Substitutions in a minibinder against ribosomal protein bS20

A lone histidine sits in a loop among helices rich in lysine and arginine, marking the binding site on small ribosomal subunit protein bS20 from Thermotogae. The binder is a 90-residue helical miniprotein. All structures and outcomes here are predicted by computation, and none has been measured in an experiment.

Target sequence: MPNNASAKKRVRQTAKKTMMNKAVRTKFRNASKKLYKAIEEGEDPKLVSSMLSEVYSTLDKAAKSGTIHKNTASRKKARLTSKVKTYVETRG

Starting binder and first lead: SQEELELAAFRRAVDEFAVLGEDYEARIAAAKSWDEREALVDEAEDIVSEILRDNIDVDDEASKERLKTIIDRLEDVLWDQLIAELDAKQ

A model of the two together, with the target as the first chain:
């Protein structure tokens, strides 16, 4: 059981980290939803490409913080890049 | 000891959530909209938050990693469905 200041601090930091991880997941889900909506609505390929960059940023942050595994972030980025590339090529 | 009892309770809660996670996975895959899928993942995340809060004094990294892995899997199912929907439209 944690009986000293370092152990108690570690417990409090674990609870705070759990709340932050939920917020981080919400950010990459929201960025992804905006990207998919923009593709669905036929938005300008330059706007779609900039939205992809935002999703990359949110996924990289999630991997750095340990919120998602690095391999999960890489897989999601590869899937989205393929879809945006198809979109830009067919629209452009 | 009390520590052993607390650890066993935490692990039991994680095991129960793992079973529930399989149900969430199926429900997310069957959902018809992004909002429905997102609500299901949020619901599962809320359960994980409660488990972690209720067991804040228990130091078992394997259990915490198991919870994260399950949530990561639910996120993957959400994304797989959105990719499939986009493929169908393109």
């Amino acid at each position: 059981m944690p009986n000293n200041a370092s152990a108690k601090k570690r417990v409090r930091q674990t609870a705070k980290k759990t709340m932050m991880n939920k917020a981080v997941r919400t950010k990459f889900r929201n960025a992804s939803k905006k990207l998919y909506k923009a593709i669905e609505e036929g938005e300008d390929p330059k706007l779609v490409s900039s939205m992809l960059s935002e999703v990359y940023s949110t996924l990289d942050k999630a991997a750095k913080s340990g919120t998602i595994h690095k391999n999960t972030a890489s897989r999601k980025k590869a899937r989205l890049t393929s879809k945006v590339k198809t979109y830009v090529e067919t629209r452009g | 000891s009390q520590e052993e009892l607390e650890l066993a309770a935490f692990r039991r809660a994680v095991d129960e959530f793992a079973v529930l996670g399989e149900d969430y996975e199926a429900r997310i895959a069957a959902a018809k909209s992004w909002d429905e899928r997102e609500a299901l993942v949020d619901e599962a995340e809320d359960i994980v938050s409660e488990i972690l809060r209720d067991n804040i004094d228990v130091d078992d990294e394997a259990s915490k990693e198991r919870l994260k892995t399950i949530i990561d899997r639910l996120e993957d199912v959400l994304w797989d469905q959105l990719i499939a929907e986009l493929d169908a439209k393109q």

1. D42K reverses a charge in the binder's second helix, where Asp42 forms a salt bridge with target Arg29. Predicted verdict: an improved binder, which becomes the current lead. Lys42 only grazes target Thr26 and Arg29, binder Glu38 loses its salt bridges to target Arg29 and Lys33, and binder Leu52 leaves target Thr18. These contacts do not explain the gain, though a lysine may ease repulsion within this very acidic helix.

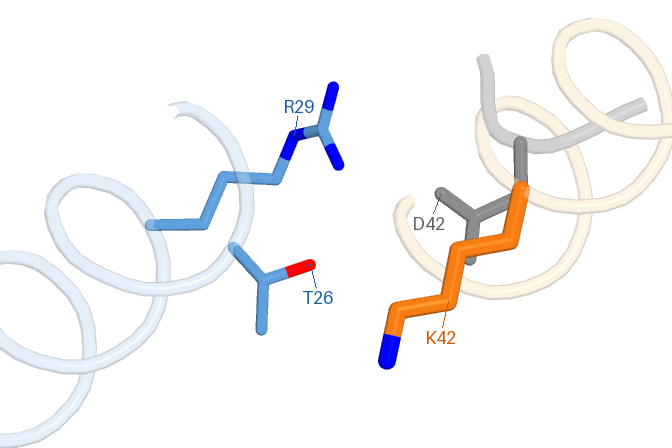
D42K beside target Thr26 and Arg29, with the old side chain in gray, the new one in orange and target residues in blue. Only one of the repeated predictions is pictured each time, with dashes for its possible hydrogen bonds; only those that persist from model to model count as bonds in the text.

2. E45N/I71K replaces Glu45 in the binder's second helix, which pairs with target Arg29, and Ile71 in the third, which brushes target Arg25. The modelled interaction loses a great deal of strength against the current lead, and the mutant is dropped. No reliable bound arrangement emerges. Removing an acid and adding a base near arginines is plausibly unfavorable, but the two effects cannot be separated.

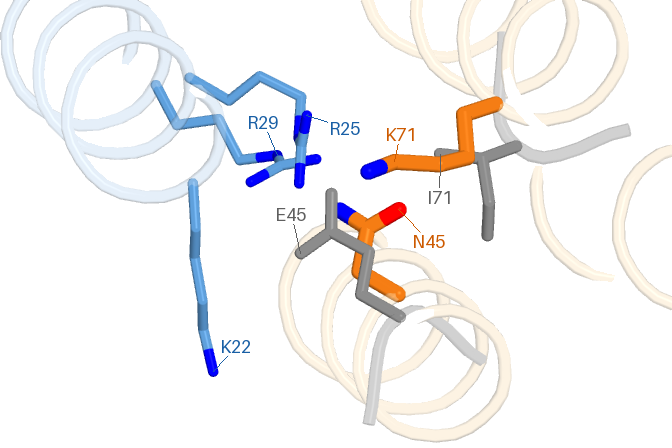
E45N/I71K with target Lys22, Arg25 and Arg29.

3. Q90T shortens the binder's last residue, Gln90, which hydrogen-bonds to the backbone of target Lys83 and rests against target Thr86. The predicted strength of binding persists at about the same level, and the current lead stays. Thr90 makes no lasting contact with the target, suggesting that the glutamine's contacts contribute little in this design.

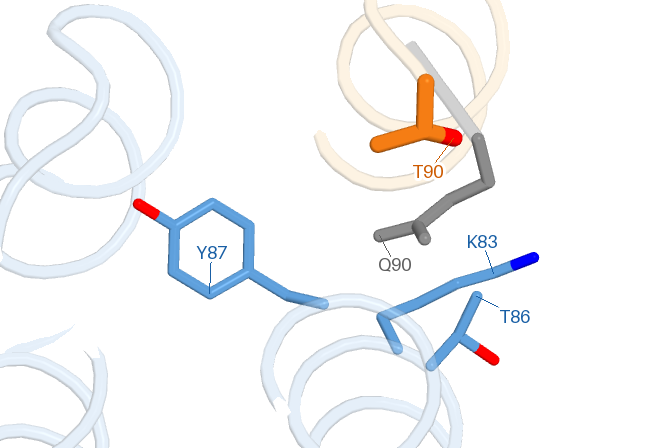
Q90T with target Lys83, Thr86 and Tyr87.

4. D35W puts a large aromatic residue in the binder's second helix, where Asp35 forms a salt bridge with target Lys33. The mutant is expected to bind worse and is set aside. Trp35 finds no steady partner. Binder Glu75 gains a bridge to target Arg25, but binder Glu85 and Gln90 lose contact with target Tyr36 and Thr86, respectively. The likely cost is giving up a charge pair for a ring with nowhere to settle.

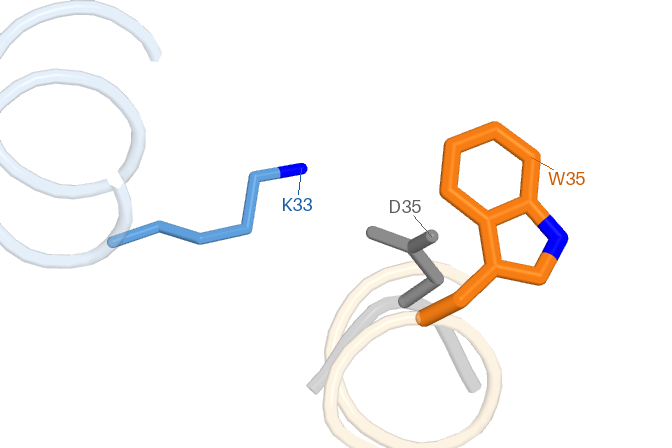
D35W with target Lys33.

5. D72E lengthens an acid in the binder's third helix, where Asp72 pairs with target Arg25. The computed verdict is an improved binder, and it becomes the current lead. Glu72 lies against target Ile68, His69 and Thr72, hydrogen-bonding to His69, its backbone, and Thr72. Farther away, binder Leu52 meets target Met20, and binder Asn55 and Ile56 gain backbone hydrogen bonds with target Lys16. The charge is unchanged, so the benefit probably comes from reach: an extra methylene brings the carboxylate to the donors where the target's loop joins a helix.

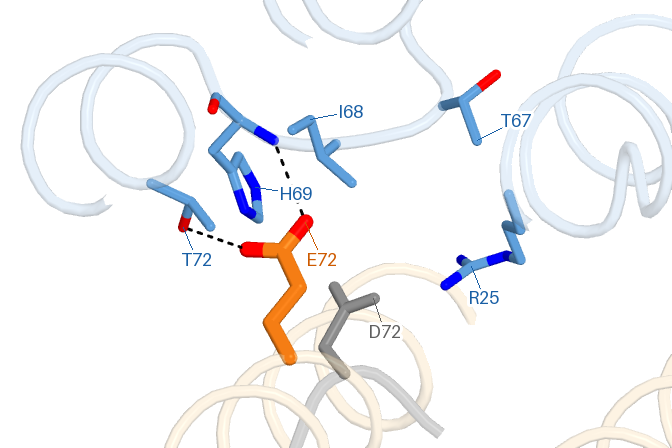
D72E with target Arg25, Thr67, Ile68, His69 and Thr72.

6. E38Y/E75W exchanges two binder acids for aromatics. Glu38, in the second helix, leans on target Arg29, while Glu75, in the third, bridges to that arginine and touches target Phe28. The predicted interaction loses strength against the current lead, so neither substitution is kept. The binder adopts a different pose, with Tyr38 against target Pro45 and Val88, and Trp75 against target Val88 and Glu89. One or both acids probably help hold it in register around Arg29.

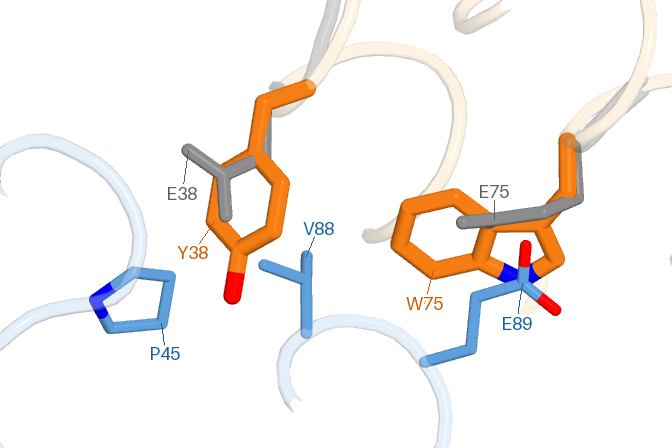
E38Y/E75W with target Pro45, Val88 and Glu89, the old binder laid onto the new pose.

7. L86V trims a hydrophobic residue late in the binder's third helix, where Leu86 contacts target Tyr36, Ile39 and Lys83. The modelled strength of binding grows, and this mutant takes over as the current lead. Val86 sits against target Tyr36 and Glu40. Binder Glu75 replaces Asp76 as the partner of target Lys76, and binder Trp79 gains contact with target Arg29 and Lys33, although binder Asp35 loses its bridge. The smaller side chain may let the helix settle differently while keeping a nonpolar surface against the tyrosine.

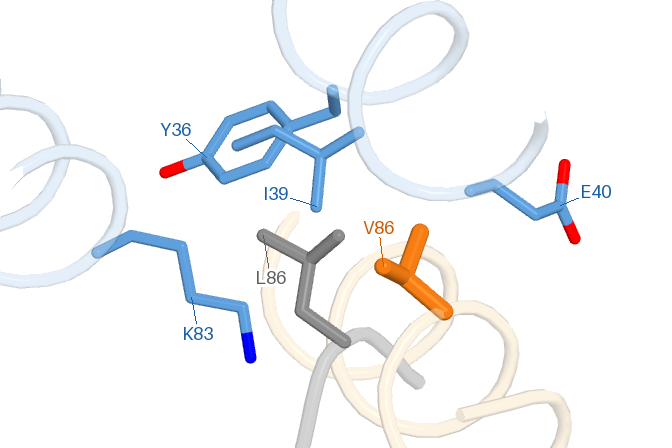
L86V with target Tyr36, Ile39, Glu40 and Lys83.

8. E72N places a shorter, neutral amide where binder Glu72 touches target Ile68 and hydrogen-bonds to target His69 and Thr72. The mutant is predicted to bind far worse, and Glu72 stays. Asn72 bonds only to the backbone of target Thr67, the pose shifts, and binder Ser49 and Leu52 lose target Met20. Together with the aspartate result, this suggests that the site needs the length of glutamate, and perhaps its charge too.

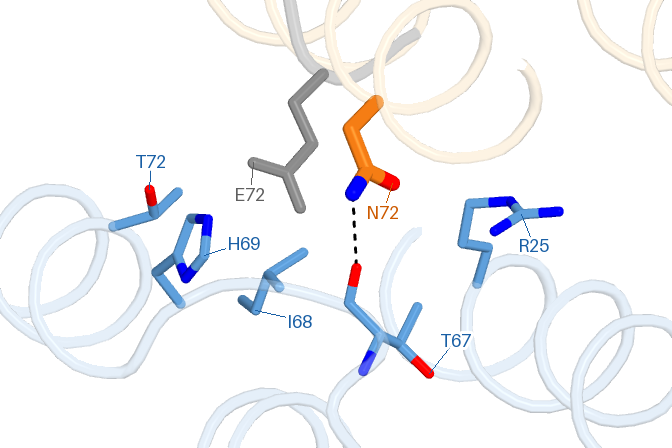
E72N with target Arg25, Thr67, Ile68, His69 and Thr72.

9. D76E extends Asp76, an acid in the binder's third helix that forms a salt bridge with target Arg75. Predicted verdict: a roughly equivalent binder, leaving the current lead in place. Glu76 gives up that bridge and only skims target Arg79. The pairing with Arg75 appears dispensable, and extra length brings no evident benefit here.

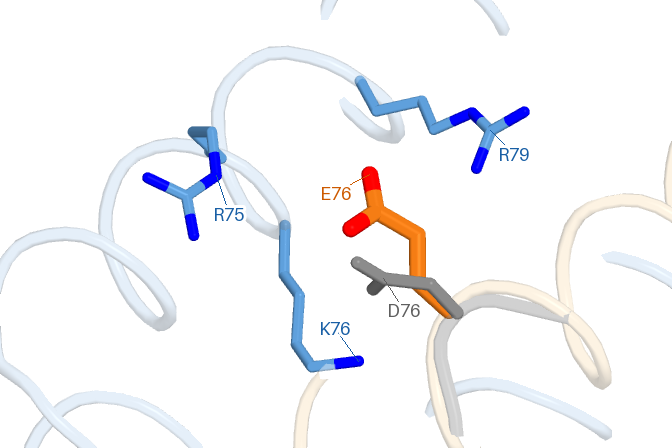
D76E with target Arg75, Lys76 and Arg79.

10. D87E makes the same extension near the end of the binder's third helix, where Asp87 pairs with target Lys83. The computed interaction is weaker than that of the current lead, and the substitution is discarded. Glu87 still bridges to Lys83, so the contacts do not account for the loss. A more flexible side chain may simply cost more to hold in place.

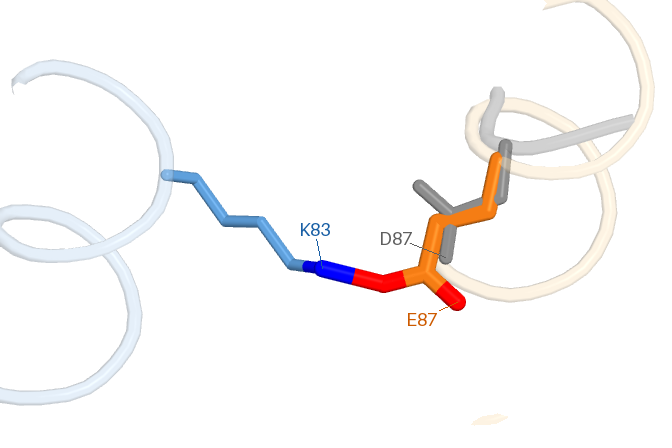
D87E with target Lys83.

11. K68M removes a charge from the binder's third helix. Lys68 lies along target Met19, Ile68 and His69 and hydrogen-bonds to the backbone of target Gly66. The expected strength of binding holds about level, and the current lead is retained. Met68 keeps the same packing without the hydrogen bond, while binder Glu72 loses touch with target Ile68. The long nonpolar stem of lysine may matter more here than its charged tip.

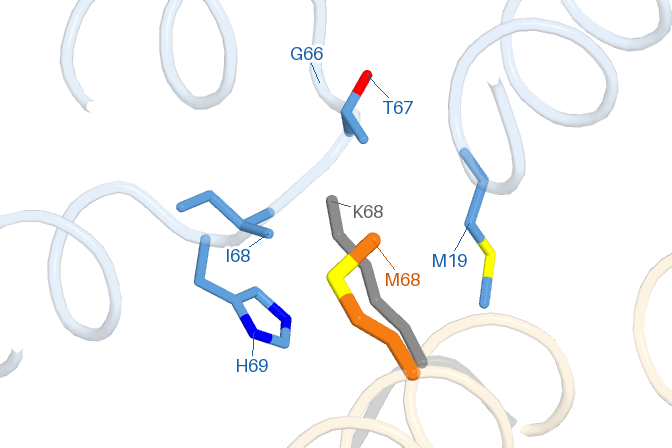
K68M with target Met19, Gly66, Thr67, Ile68 and His69.

12. Q90Y puts a ring at the binder's C-terminus, where Gln90 now hydrogen-bonds to the backbone of target Ile39. The mutant binds far worse in the prediction and is not carried forward. Tyr90 rests on target Glu40, binder Val86 loses target Tyr36, and target Lys76 switches from binder Glu75 back to Asp76. Since threonine is tolerated in an earlier lead without any steady contact, disruption by the bulky ring is a likelier cause than the missing hydrogen bond.

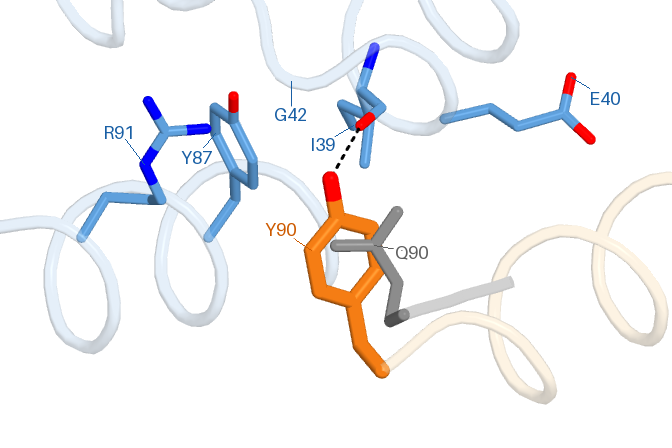
Q90Y with target Ile39, Glu40, Gly42, Tyr87 and Arg91.

13. V58W enlarges Val58, in the loop between the binder's second and third helices, which makes a backbone hydrogen bond with target Lys16. The modelled verdict is a comparable binder, so the current lead stands. Trp58 has no stable target contact, and binder Asn55 and Ile56 also lose their bonds with Lys16, while binder Val86 picks up target Ile39. The loop's hold on Lys16 seems to add little.

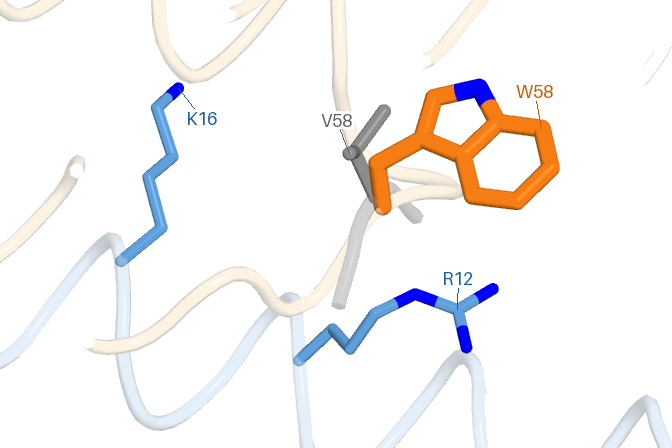
V58W with target Arg12 and Lys16.

14. E75A cuts back Glu75 in the middle of the binder's third helix, where it touches target Phe28 and bridges to target Arg29 and Lys76. The predicted interaction loses much of its strength, and the current lead keeps its glutamate. Ala75 has no steady partner, and the pose shifts, taking binder Ser49 and Leu52 off target Met20. Glu75 probably anchors the binder between basic residues on separate target helices, which also fits the altered pose of E38Y/E75W.

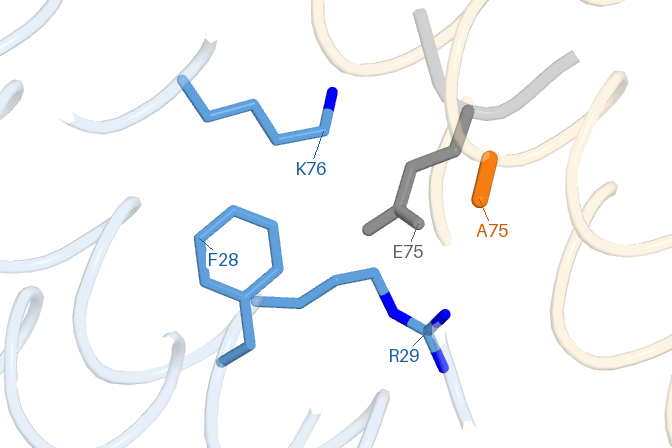
E75A with target Phe28, Arg29 and Lys76.

15. V86S introduces a small polar side chain where binder Val86 meets target Tyr36 and Glu40. The computed strength of binding shrinks sharply, and Val86 remains. Ser86 hydrogen-bonds to target Lys83 instead, binder Glu75 loses its bridge to target Lys76, and binder Trp79 leaves target Arg29. Across leucine, valine and serine, the position appears to suit a compact residue that is still hydrophobic enough to pack against the tyrosine.

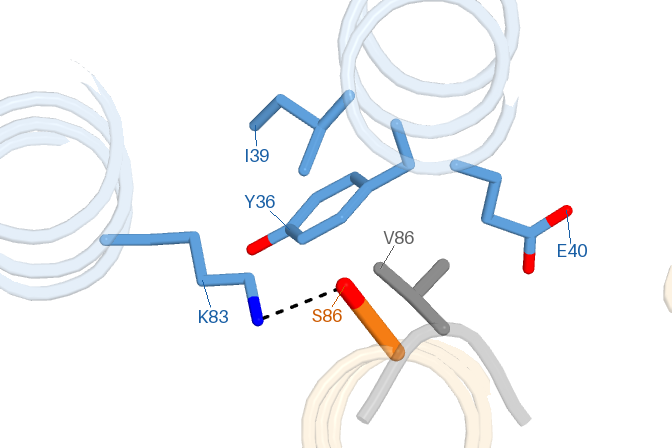
V86S with target Tyr36, Ile39, Glu40 and Lys83.

16. L78Q/W79E makes two neighbors in the binder's third helix polar. Leu78 has only glancing contact with target Arg29, while Trp79 spreads across target Arg29, Ser32, Lys33 and Tyr36. The mutant is expected to bind better and becomes the current lead. Gln78 stays at the fringe of Arg29, whereas Glu79 touches and hydrogen-bonds to Tyr36 and forms salt bridges with target Lys76 and Arg79. Binder Glu38 also regains its bridge to Arg29. A carboxylate plausibly suits this mix of hydroxyl and basic groups better than an indole does, although neither substitution is tested alone.

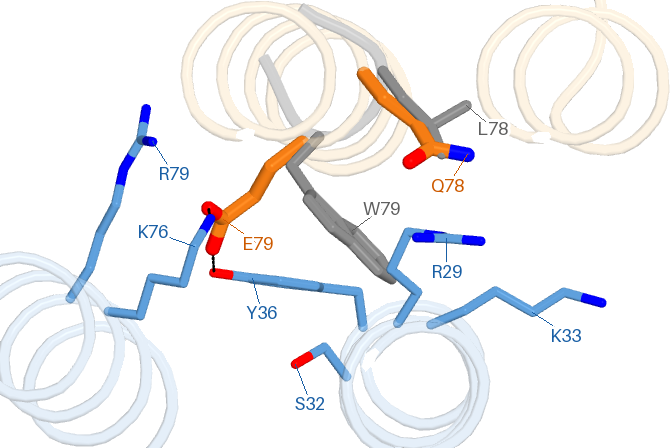
L78Q/W79E with target Arg29, Ser32, Lys33, Tyr36, Lys76 and Arg79.

The best design overall is mutant 16, which carries D42K/D72E/L78Q/W79E/L86V. It is predicted to bind far better than the starting design, and its interface is modelled with confidence.

Final binder: SQEELELAAFRRAVDEFAVLGEDYEARIAAAKSWDEREALVKEAEDIVSEILRDNIDVDDEASKERLKTIIERLEDVQEDQLIAEVDAKQ

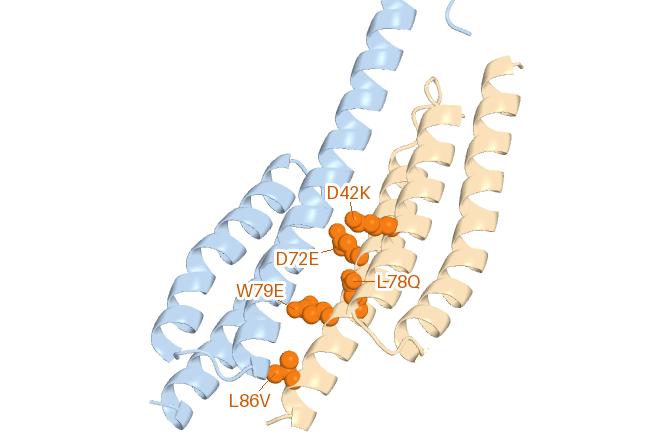
The whole final complex, with the target in pale blue, the binder in pale orange and the side chains that differ from the start as orange spheres.

Against this target, the predictions favor an acidic helical face with side chains of well-matched length. Binder Glu72 reaches target His69 and Thr72, and binder Glu75 lies against target Phe28, pairing in the final design with target Arg25 and Arg29. Binder Glu79, favored in combination with Gln78, links target Tyr36, Lys76 and Arg79. Farther along, binder position 86 does best with a compact hydrophobic valine against Tyr36, and position 87 with aspartate facing target Lys83. On the binder's second helix, Glu38, Glu45 and Asp46 supply further charge pairs with target Arg29 or Lys22.

The predictions argue against shortening or neutralizing binder Glu72 and Glu75, against serine at position 86, and against bulky aromatics at positions 35 and 90. They also disfavor the pairs E45N/I71K and E38Y/E75W, while binder positions 58, 68 and 76 tolerate the substitutions tried. Lysine outperforms aspartate at binder position 42, so even on this basic target the predictions favor well-placed acids over negative charge everywhere.